Antibody variants against Yersinia FlhE

A lysine on a loop of FlhE, a flagellar protein of Yersinia enterocolitica, sat among three acidic side chains of an antibody Fv. That Fv is where we began. All structures and binding effects here were predicted, not measured, and could be mistaken.

The target: SGSWVADDIGITQSVRGVAISAKPLQSPVALAQDNARIVSISWRYQLMSAAPDGLQVKLCTPTRCMPLEGGSGLSRGLAGEAAATQLTFIYFIAGKGRVNPPLQVINHQVIVNYR

The starting Fv: VH: QVQLVQSGAEVKKPGSSVKVSCKASGGSISDNVINWVRQAPGQGLEWMGGINPIYGWPNYAQKFQGRVTITADKSTSTAYMELSSLRSEDTAVYYCARDRGGLQAWYANYDVWGQGTTVTVSS VL: QSVLTQPPSASGTPGQRVTISCSGSSSDDGIDLFNWYQQLPGTAPKLLIYDTDERLSGVPDRFSGSKSGTSASLAISGLQSEDEADYYCAALDLNDLSGVFGGGIKLTVL

The predicted pose of the binder on its target:
């Protein structure tokens, strides 16, 4: 068992109806076990201003996504995925047109717990 | 105008693999998410996956997980889709398509399509 | 996974207005906006309508899109023989970022 942590600056988004995939996060060090699996993920993202109406945020592996409720939490939604996987935050704002002020994500972080 | 040019038709045996290429001309592969969509004879369109070419981050349809690998090579402006463990039901035309949403954007608005690559899987 | 359902076929006569339908499974399936593609025999699909009701540049204004709840419609007015094609509705599935296509509908111009 073990954990890894990664964070990055977030994205800026001014258009509704488009899901933006941020730069993927991955373990900063090689995992000792090639077959390690995710148990749970602690996550957070920080916005510059109030969340726009219709904001949906997800955390995804290349094949599976889990929804993120609020700016931080703990979830088992990606349990069983490979612990060495790349994870990306996905930001989406429902509807059509532009968002004023734009969505600005200051930073986002994952703490991946695995076994 | 950007055009997507795909590799030529392939005839494959069951159990083998195929790798289809998709080269952008008149622009860069790095400007848009590139998606792969197939269509079996007489059937509808089926999304297989896509890739953010800047970061090399793929997104795969769960049906194809473990058999499909999607990659991009920015230096040659070419995306690739490799499907392994081929079966007769994998006989289809395989299209690449760009998502018009721009960089890092998943919009599912495919405004430019490759010409298609026919893959026939027969014993 | 979200599912988009289309009837298998439709028909009309030249000059007629026809409406092609597309049904989503429910409002909480992660589908927001609909796109429409035309596919002529032997060719790649062509995007006609995006964001439910926006025509891509170069698409004739006799094509129009709309939605009501979880269903979408493509209307073709002044039907022409060249409109005979397969039509697919499509959407982004927000649950997994997949592209979702309806089963397609074959439009015959009689």
């Amino acid at each position: 068992s073990g954990s890894w942590v990664a964070d990055d600056i977030g994205i800026t988004q001014s258009v509704r109806g488009v899901a933006i995939s941020a730069k993927p996060l991955q373990s900063p060090v090689a995992l000792a076990q090639d077959n390690a699996r995710i148990v749970s993920i602690s996550w957070r993202y920080q916005l510059m201003s109030a969340a726009p109406d219709g904001l949906q945020v997800k955390l995804c592996t290349p094949t599976r996504c889990m929804p993120l409720e609020g700016g931080s939490g703990l979830s088992r939604g990606l349990a069983g995925e490979a612990a060495a996987t790349q994870l990306t935050f996905i930001y989406f704002i429902a509807g059509k047109g532009r968002v004023n002020p734009p969505l600005q994500v200051i930073n986002h972080q994952v703490i991946v717990n695995y076994r | 105008q950007v055009q997507l040019v795909q590799s030529g038709a392939e005839v494959k045996k069951p159990g083998s693999s195929v790798k289809v290429s998709c080269k952008a001309s008149g622009g860069s592969i790095s400007d848009n998410v590139i998606n792969w969509v197939r269509q079996a004879p007489g059937q509808g369109l089926e999304w297989m996956g896509g890739i953010n070419p800047i970061y090399g981050w793929p997104n795969y349809a769960q049906k194809f997980q473990g058999r499909v690998t999607i990659t991009a090579d920015k230096s040659t402006s070419t995306a690739y889709m490799e499907l392994s463990s081929l079966r007769s039901e994998d006989t289809a035309v395989y299209y690449c398509a760009r998502d018009r949403g721009g960089l890092q954007a998943w919009y599912a608005n495919y405004d430019v399509w490759g010409q298609g690559t026919t893959v026939t899987v027969s014993s | 996974q979200s599912v988009l359902t289309q009837p298998p076929s439709a028909s009309g006569t030249p000059g007629q207005r026809v409406t092609i339908s597309c049904s989503g499974s429910s409002s909480d399936d992660g589908i927001d906006l609909f796109n429409w593609y035309q596919q002529l025999p032997g060719t790649a699909p062509k995007l006609l309508i995006y964001d439910t009701d926006e025509r891509l540049s170069g698409v004739p204004d006799r094509f129009s899109g709309s939605k009501s709840g979880t269903s979408a419609s493509l209307a073709i007015s002044g039907l022409q023989s060249e409109d005979e094609a397969d039509y697919y509705c499509a959407a982004l599935d927000l649950n997994d970022l997949s592209g979702v296509f309806g089963g397609g509908i074959k439009l015959t111009v009689l």

Numbering is sequential along each chain, and residues not marked heavy-chain or light-chain are the target's. That lysine, Lys96, made salt bridges with light-chain Asp53 and Glu54. Heavy-chain CDR3 paired its backbone with Ala19 and Ser21, while heavy-chain Trp57 in CDR2 spanned Ser21, Pro24, Cys60, Pro62, Thr88 and Ile90. Each mutant was built from and compared with the best design so far, which I call the reference.

After heavy-chain Tyr55Gln, Trp57Met and Pro58Trp, the binder showed a predicted loss in affinity. The glutamine traded packing against Lys23 and Pro24 for a hydrogen bond to Ser21, and the methionine missed Cys60, Pro62 and Ile90. The new tryptophan reached Pro62 and Gln86, apparently without compensating.

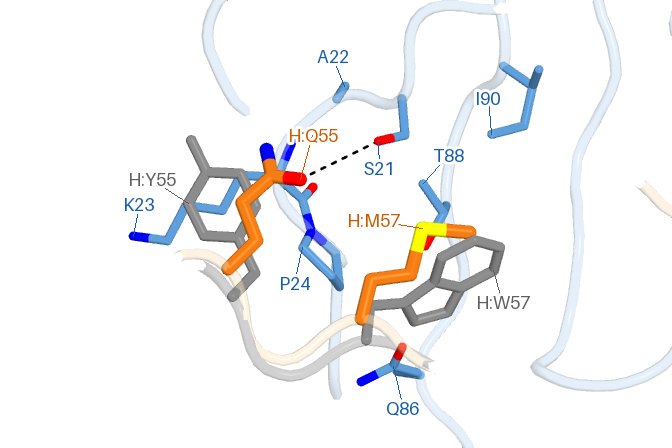
Heavy-chain Trp57Met and Tyr55Gln near Ser21 and Pro24, with old side chains gray, new ones orange and target residues blue. The close-ups each come from a single predicted structure, whose polar contacts are dashed; a bond that most other predictions lack is treated as absent in the text.

Heavy-chain Gln104Ile with light-chain Leu33Gln was expected to weaken the complex greatly. The isoleucine met Ile20 but could not offer a side-chain hydrogen bond to the Ser21 backbone, and heavy-chain Trp57 lost Ser21 and Cys60. The light-chain glutamine still lay against Lys96. Either substitution could have been responsible.

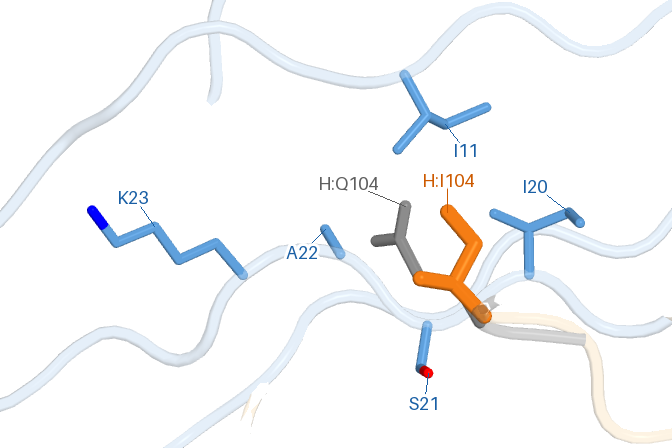
Heavy-chain Gln104Ile near Ile20 and Ser21.

The mutant with heavy-chain Asn59Met and Trp106Ser plus light-chain Leu94Gln was modelled as a far weaker binder. The tryptophan had bonded to Ala19 and Ser21, and the leucine had rested on Phe92. No reliable pose emerged, so I cannot say what replaced those contacts.

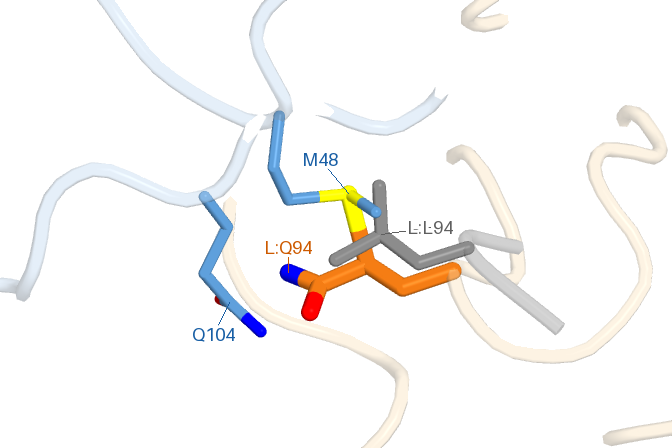
Light-chain Leu94Gln with target Met48 and Gln104, the old binder overlaid on the new pose.

Heavy-chain Gln104Thr alone gave essentially no change in computed affinity. Threonine kept the hydrogen bonds to Ser21, suggesting that a short polar side chain sufficed.

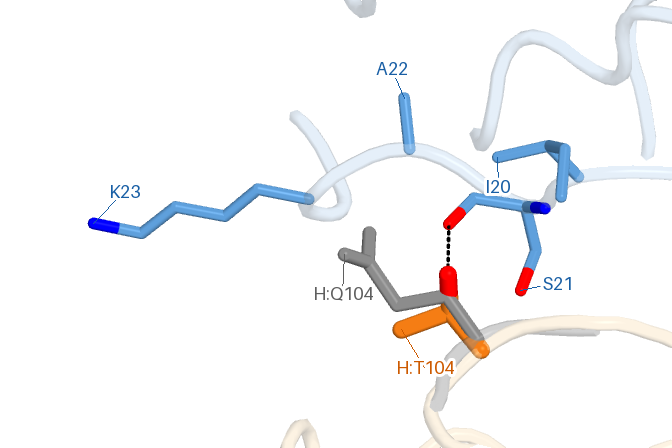
Heavy-chain Gln104Thr beside Ser21.

After light-chain Leu33Asn, predicted affinity stayed level with the reference, still the starting design. This CDR1 position exchanged packing against Lys96 for a hydrogen bond to the Gly95 backbone, seemingly an even trade.

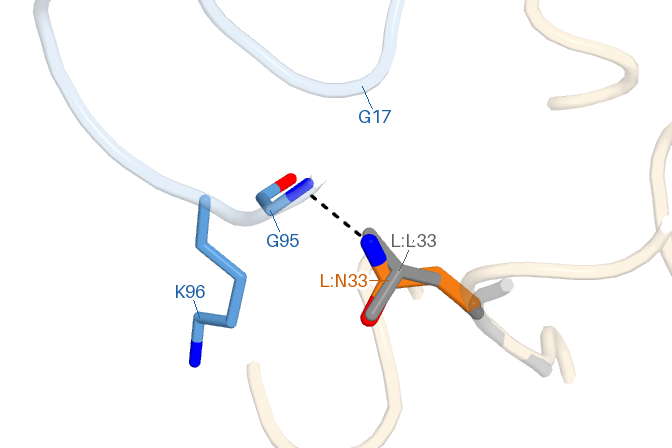
Light-chain Leu33Asn near Gly95 and Lys96.

Heavy-chain Pro58Ile with light-chain Leu94Met was expected to weaken the complex. The methionine added Ala19 to its Phe92 contact, and the isoleucine, like the proline, only grazed Pro62. But heavy-chain Asn52 lost Ser21 and heavy-chain Trp57 lost Cys60, perhaps because proline had braced their loop.

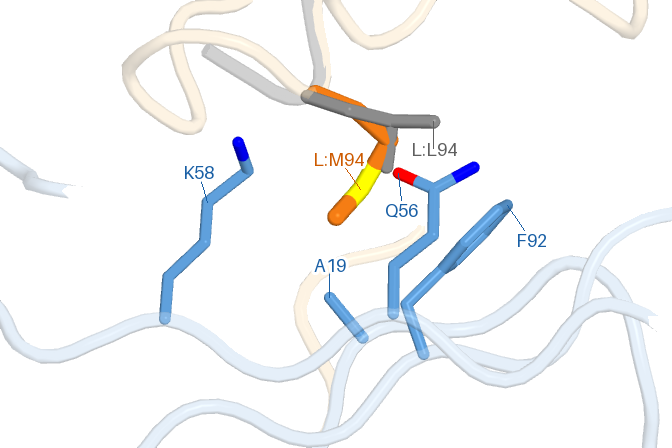
Light-chain Leu94Met near Ala19 and Phe92.

Combining heavy-chain Trp106Phe with light-chain Leu94Ile made a weaker predicted binder. Phenylalanine kept the backbone pairing with Ala19 but, lacking the indole NH, lost the hydrogen bond to Ser21. Heavy-chain Asn52 and Trp57 also let go of that serine, while the isoleucine stayed on Phe92.

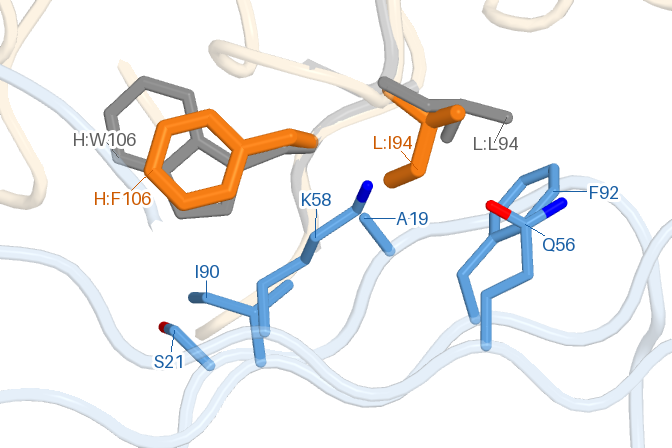
Heavy-chain Trp106Phe and light-chain Leu94Ile near Ala19, Ser21 and Phe92.

Heavy-chain Tyr55Val and Asn59Phe gave a large loss in computed affinity. The valine held Pro24 but missed Lys23. The phenylalanine spread over Thr61, Pro62, Thr63 and Cys65, yet heavy-chain Trp57 and Tyr60 both lost packing, so it may have crowded its neighbours.

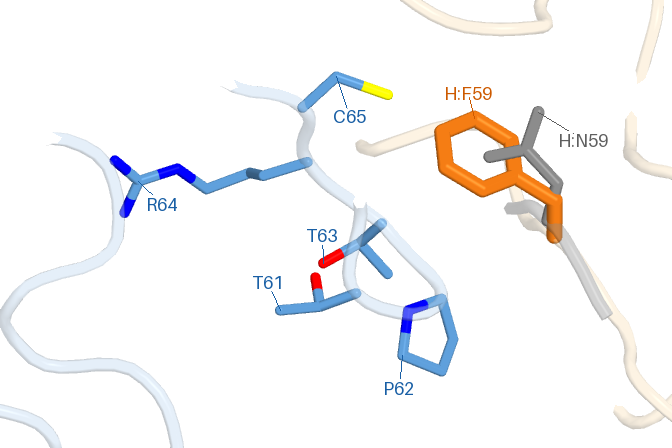
Heavy-chain Asn59Phe near Pro62, Thr63 and Cys65.

After heavy-chain Tyr107Thr and light-chain Leu33Asn, the binder showed a predicted gain in affinity and became the reference. The threonine kept Val18 and released Gly17, while the asparagine only brushed Gly95 and Lys96. Since the asparagine alone had been neutral, the threonine or the combination probably mattered, though the contacts hardly explain why.

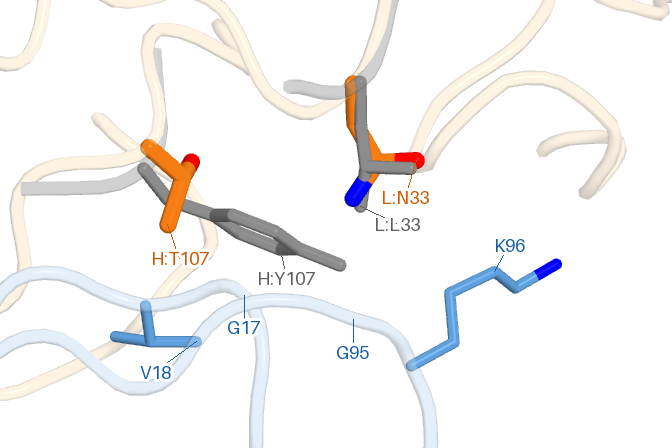
Heavy-chain Tyr107Thr and light-chain Leu33Asn near Val18, Gly95 and Lys96.

Heavy-chain Tyr55Asn, Gly101Tyr and Ala105Ser were expected to weaken the complex sharply. The asparagine bonded to the backbone of Ser21 and Ala22, and both other newcomers touched Val18. However, heavy-chain Gln104 and light-chain Asp32 lost hydrogen bonds to the target backbone. Replacing a flexible glycine may have strained CDR3.

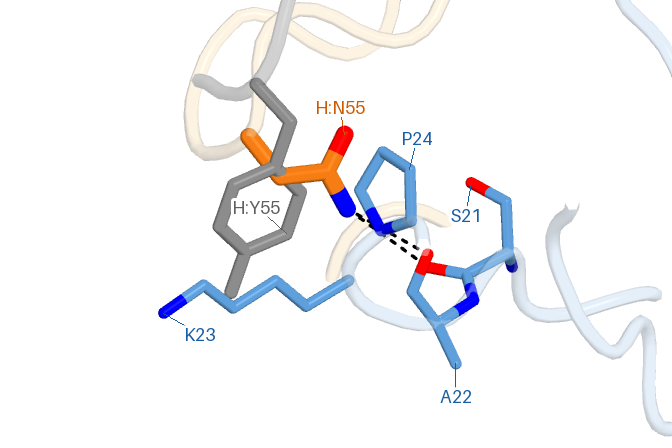
Heavy-chain Tyr55Asn near Ser21, Ala22 and Pro24.

The mutant carrying heavy-chain Gly56His and Trp57Gly plus light-chain Asn95Tyr was modelled as much the weaker binder. Glycine gave up the tryptophan's broad packing, the likeliest cause, and the histidine and tyrosine made only glancing contacts.

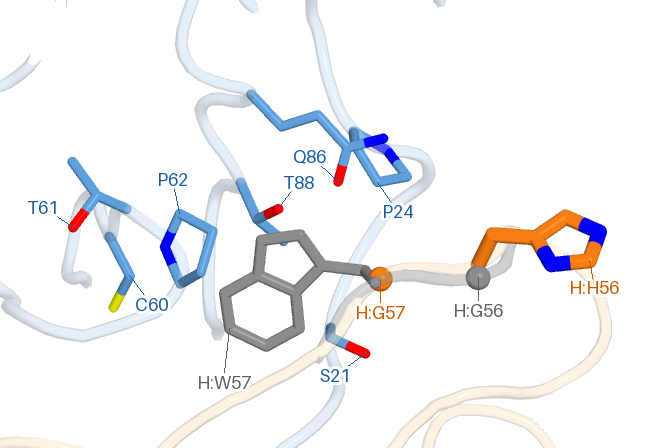
Heavy-chain Trp57Gly and Gly56His near Pro24, Pro62 and Gln86.

Heavy-chain Trp57Gln, Asn59Tyr and Trp106Ile gave a probable loss in computed affinity. The glutamine bonded to Ser21 and Thr88, and the tyrosine to Ser21, while the isoleucine kept only the backbone pairing with Ala19. New polar contacts may not have repaid the loss of two large rings.

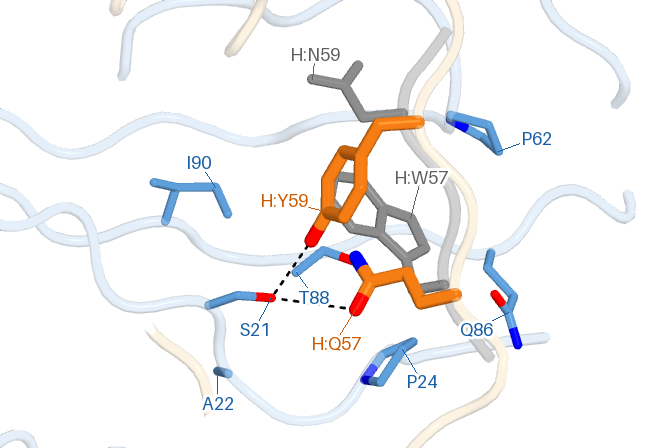
Heavy-chain Trp57Gln and Asn59Tyr near Ser21 and Thr88.

After light-chain Leu94Gln alone, predicted affinity fell. This CDR3 glutamine still touched Phe92 and even added hydrogen bonds to Gln56 and Lys58. Presumably those did not cover the cost of stripping water from an amide beside an aromatic ring.

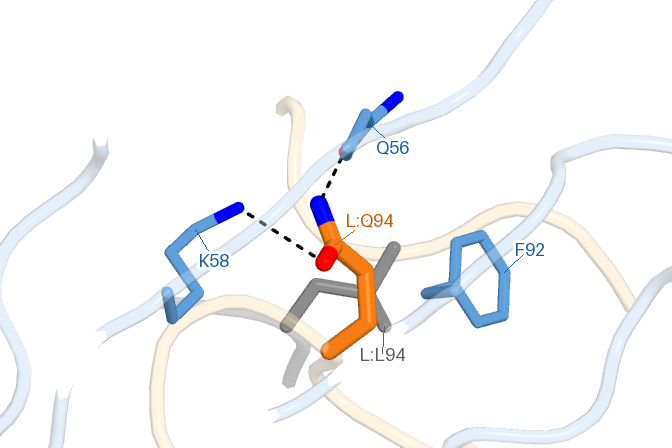
Light-chain Leu94Gln near Gln56, Lys58 and Phe92.

Light-chain Leu94Ile alone was expected to strengthen the complex, and it was carried forward. Isoleucine lay against Lys58 as well as Phe92, and light-chain Asn95 gained a hydrogen bond to Lys58. Its branching apparently fitted better, which suggests that heavy-chain Trp106Phe drove the loss when the two were paired earlier.

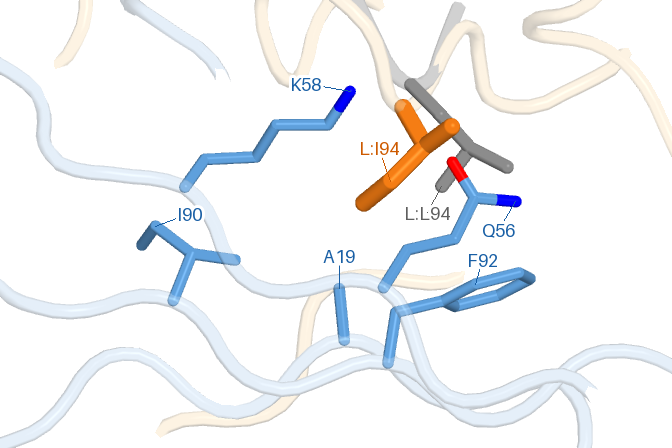
Light-chain Leu94Ile near Lys58 and Phe92.

The mutant with heavy-chain Asn52Val and Gln104Thr plus light-chain Thr52Asn was the stronger predicted binder and became the reference. The valine gave up a hydrogen bond to Ser21, the threonine kept its backbone pairing there and packed against the serine, and the asparagine just reached Lys96. These contacts leave the gain unexplained, and no single substitution can claim it.

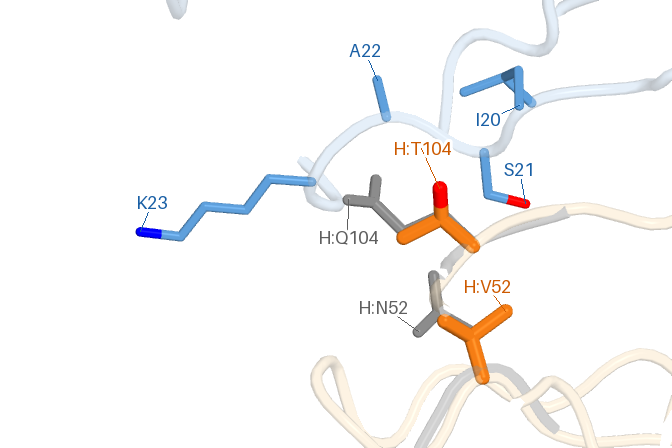
Heavy-chain Gln104Thr and Asn52Val around Ser21.

Light-chain Asn33Tyr and Asp96Phe gave a loss in computed affinity. Where the asparagine had bonded only to Gly95, the tyrosine engaged Gly17, Gly95 and Lys96, but light-chain Asp51 lost its backbone bond to that lysine. The phenylalanine merely skimmed Cys65, possibly leaving a hydrophobic ring exposed.

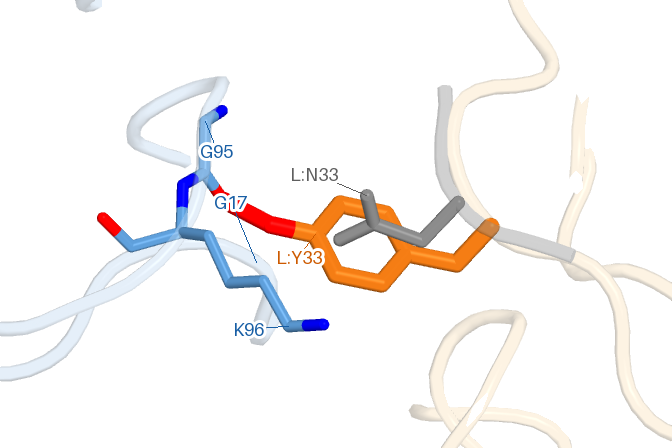
Light-chain Asn33Tyr near Gly17, Gly95 and Lys96.

After heavy-chain Tyr55Asn and light-chain Asn95Asp, predicted affinity dropped below the reference. The aspartate turned a hydrogen bond with Lys58 into a salt bridge, but the asparagine kept only Pro24, abandoning Ala22 and Lys23. The lost aromatic packing may have outweighed the new charge pair.

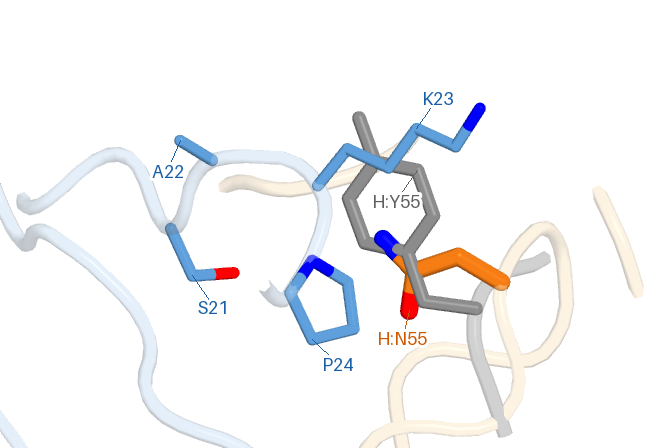
Heavy-chain Tyr55Asn near Ala22, Lys23 and Pro24.

The best design therefore carried heavy-chain Asn52Val, Gln104Thr and Tyr107Thr with light-chain Leu33Asn, Thr52Asn and Leu94Ile. It was predicted to bind far better than the start, through a confidently modelled interface.

Its sequence: VH: QVQLVQSGAEVKKPGSSVKVSCKASGGSISDNVINWVRQAPGQGLEWMGGIVPIYGWPNYAQKFQGRVTITADKSTSTAYMELSSLRSEDTAVYYCARDRGGLTAWTANYDVWGQGTTVTVSS VL: QSVLTQPPSASGTPGQRVTISCSGSSSDDGIDNFNWYQQLPGTAPKLLIYDNDERLSGVPDRFSGSKSGTSASLAISGLQSEDEADYYCAALDINDLSGVFGGGIKLTVL

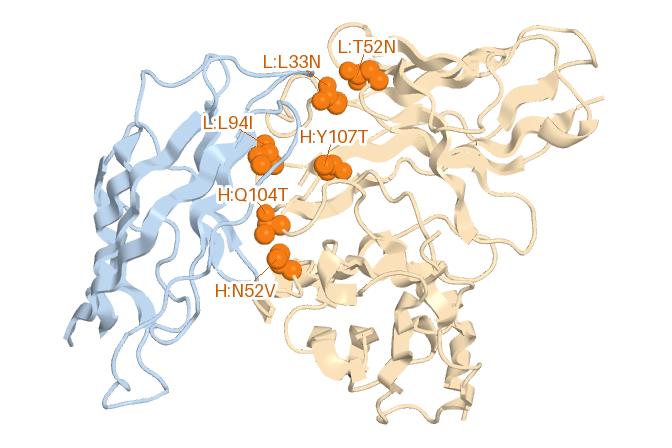
The final complex, with the target pale blue, the binder pale orange and substituted side chains as orange spheres.

So what did FlhE want from a binder? The predictions favored aromatic cover around Pro24 and Pro62, supplied by heavy-chain Tyr55 and Trp57. They favored backbone pairing with Ala19 and Ser21, with heavy-chain Trp106 also donating a side-chain hydrogen bond and small threonines serving at heavy-chain positions 104 and 107. Phe92 and Lys58 were best matched by the branched, hydrophobic light-chain Ile94, while Lys96 kept its acidic partners, light-chain Asp53 and Glu54, which were never varied.

The predictions went against polar glutamine at light-chain position 94, and against combinations that removed any of those three aromatics or added bulky rings at the margins, even when new contacts appeared.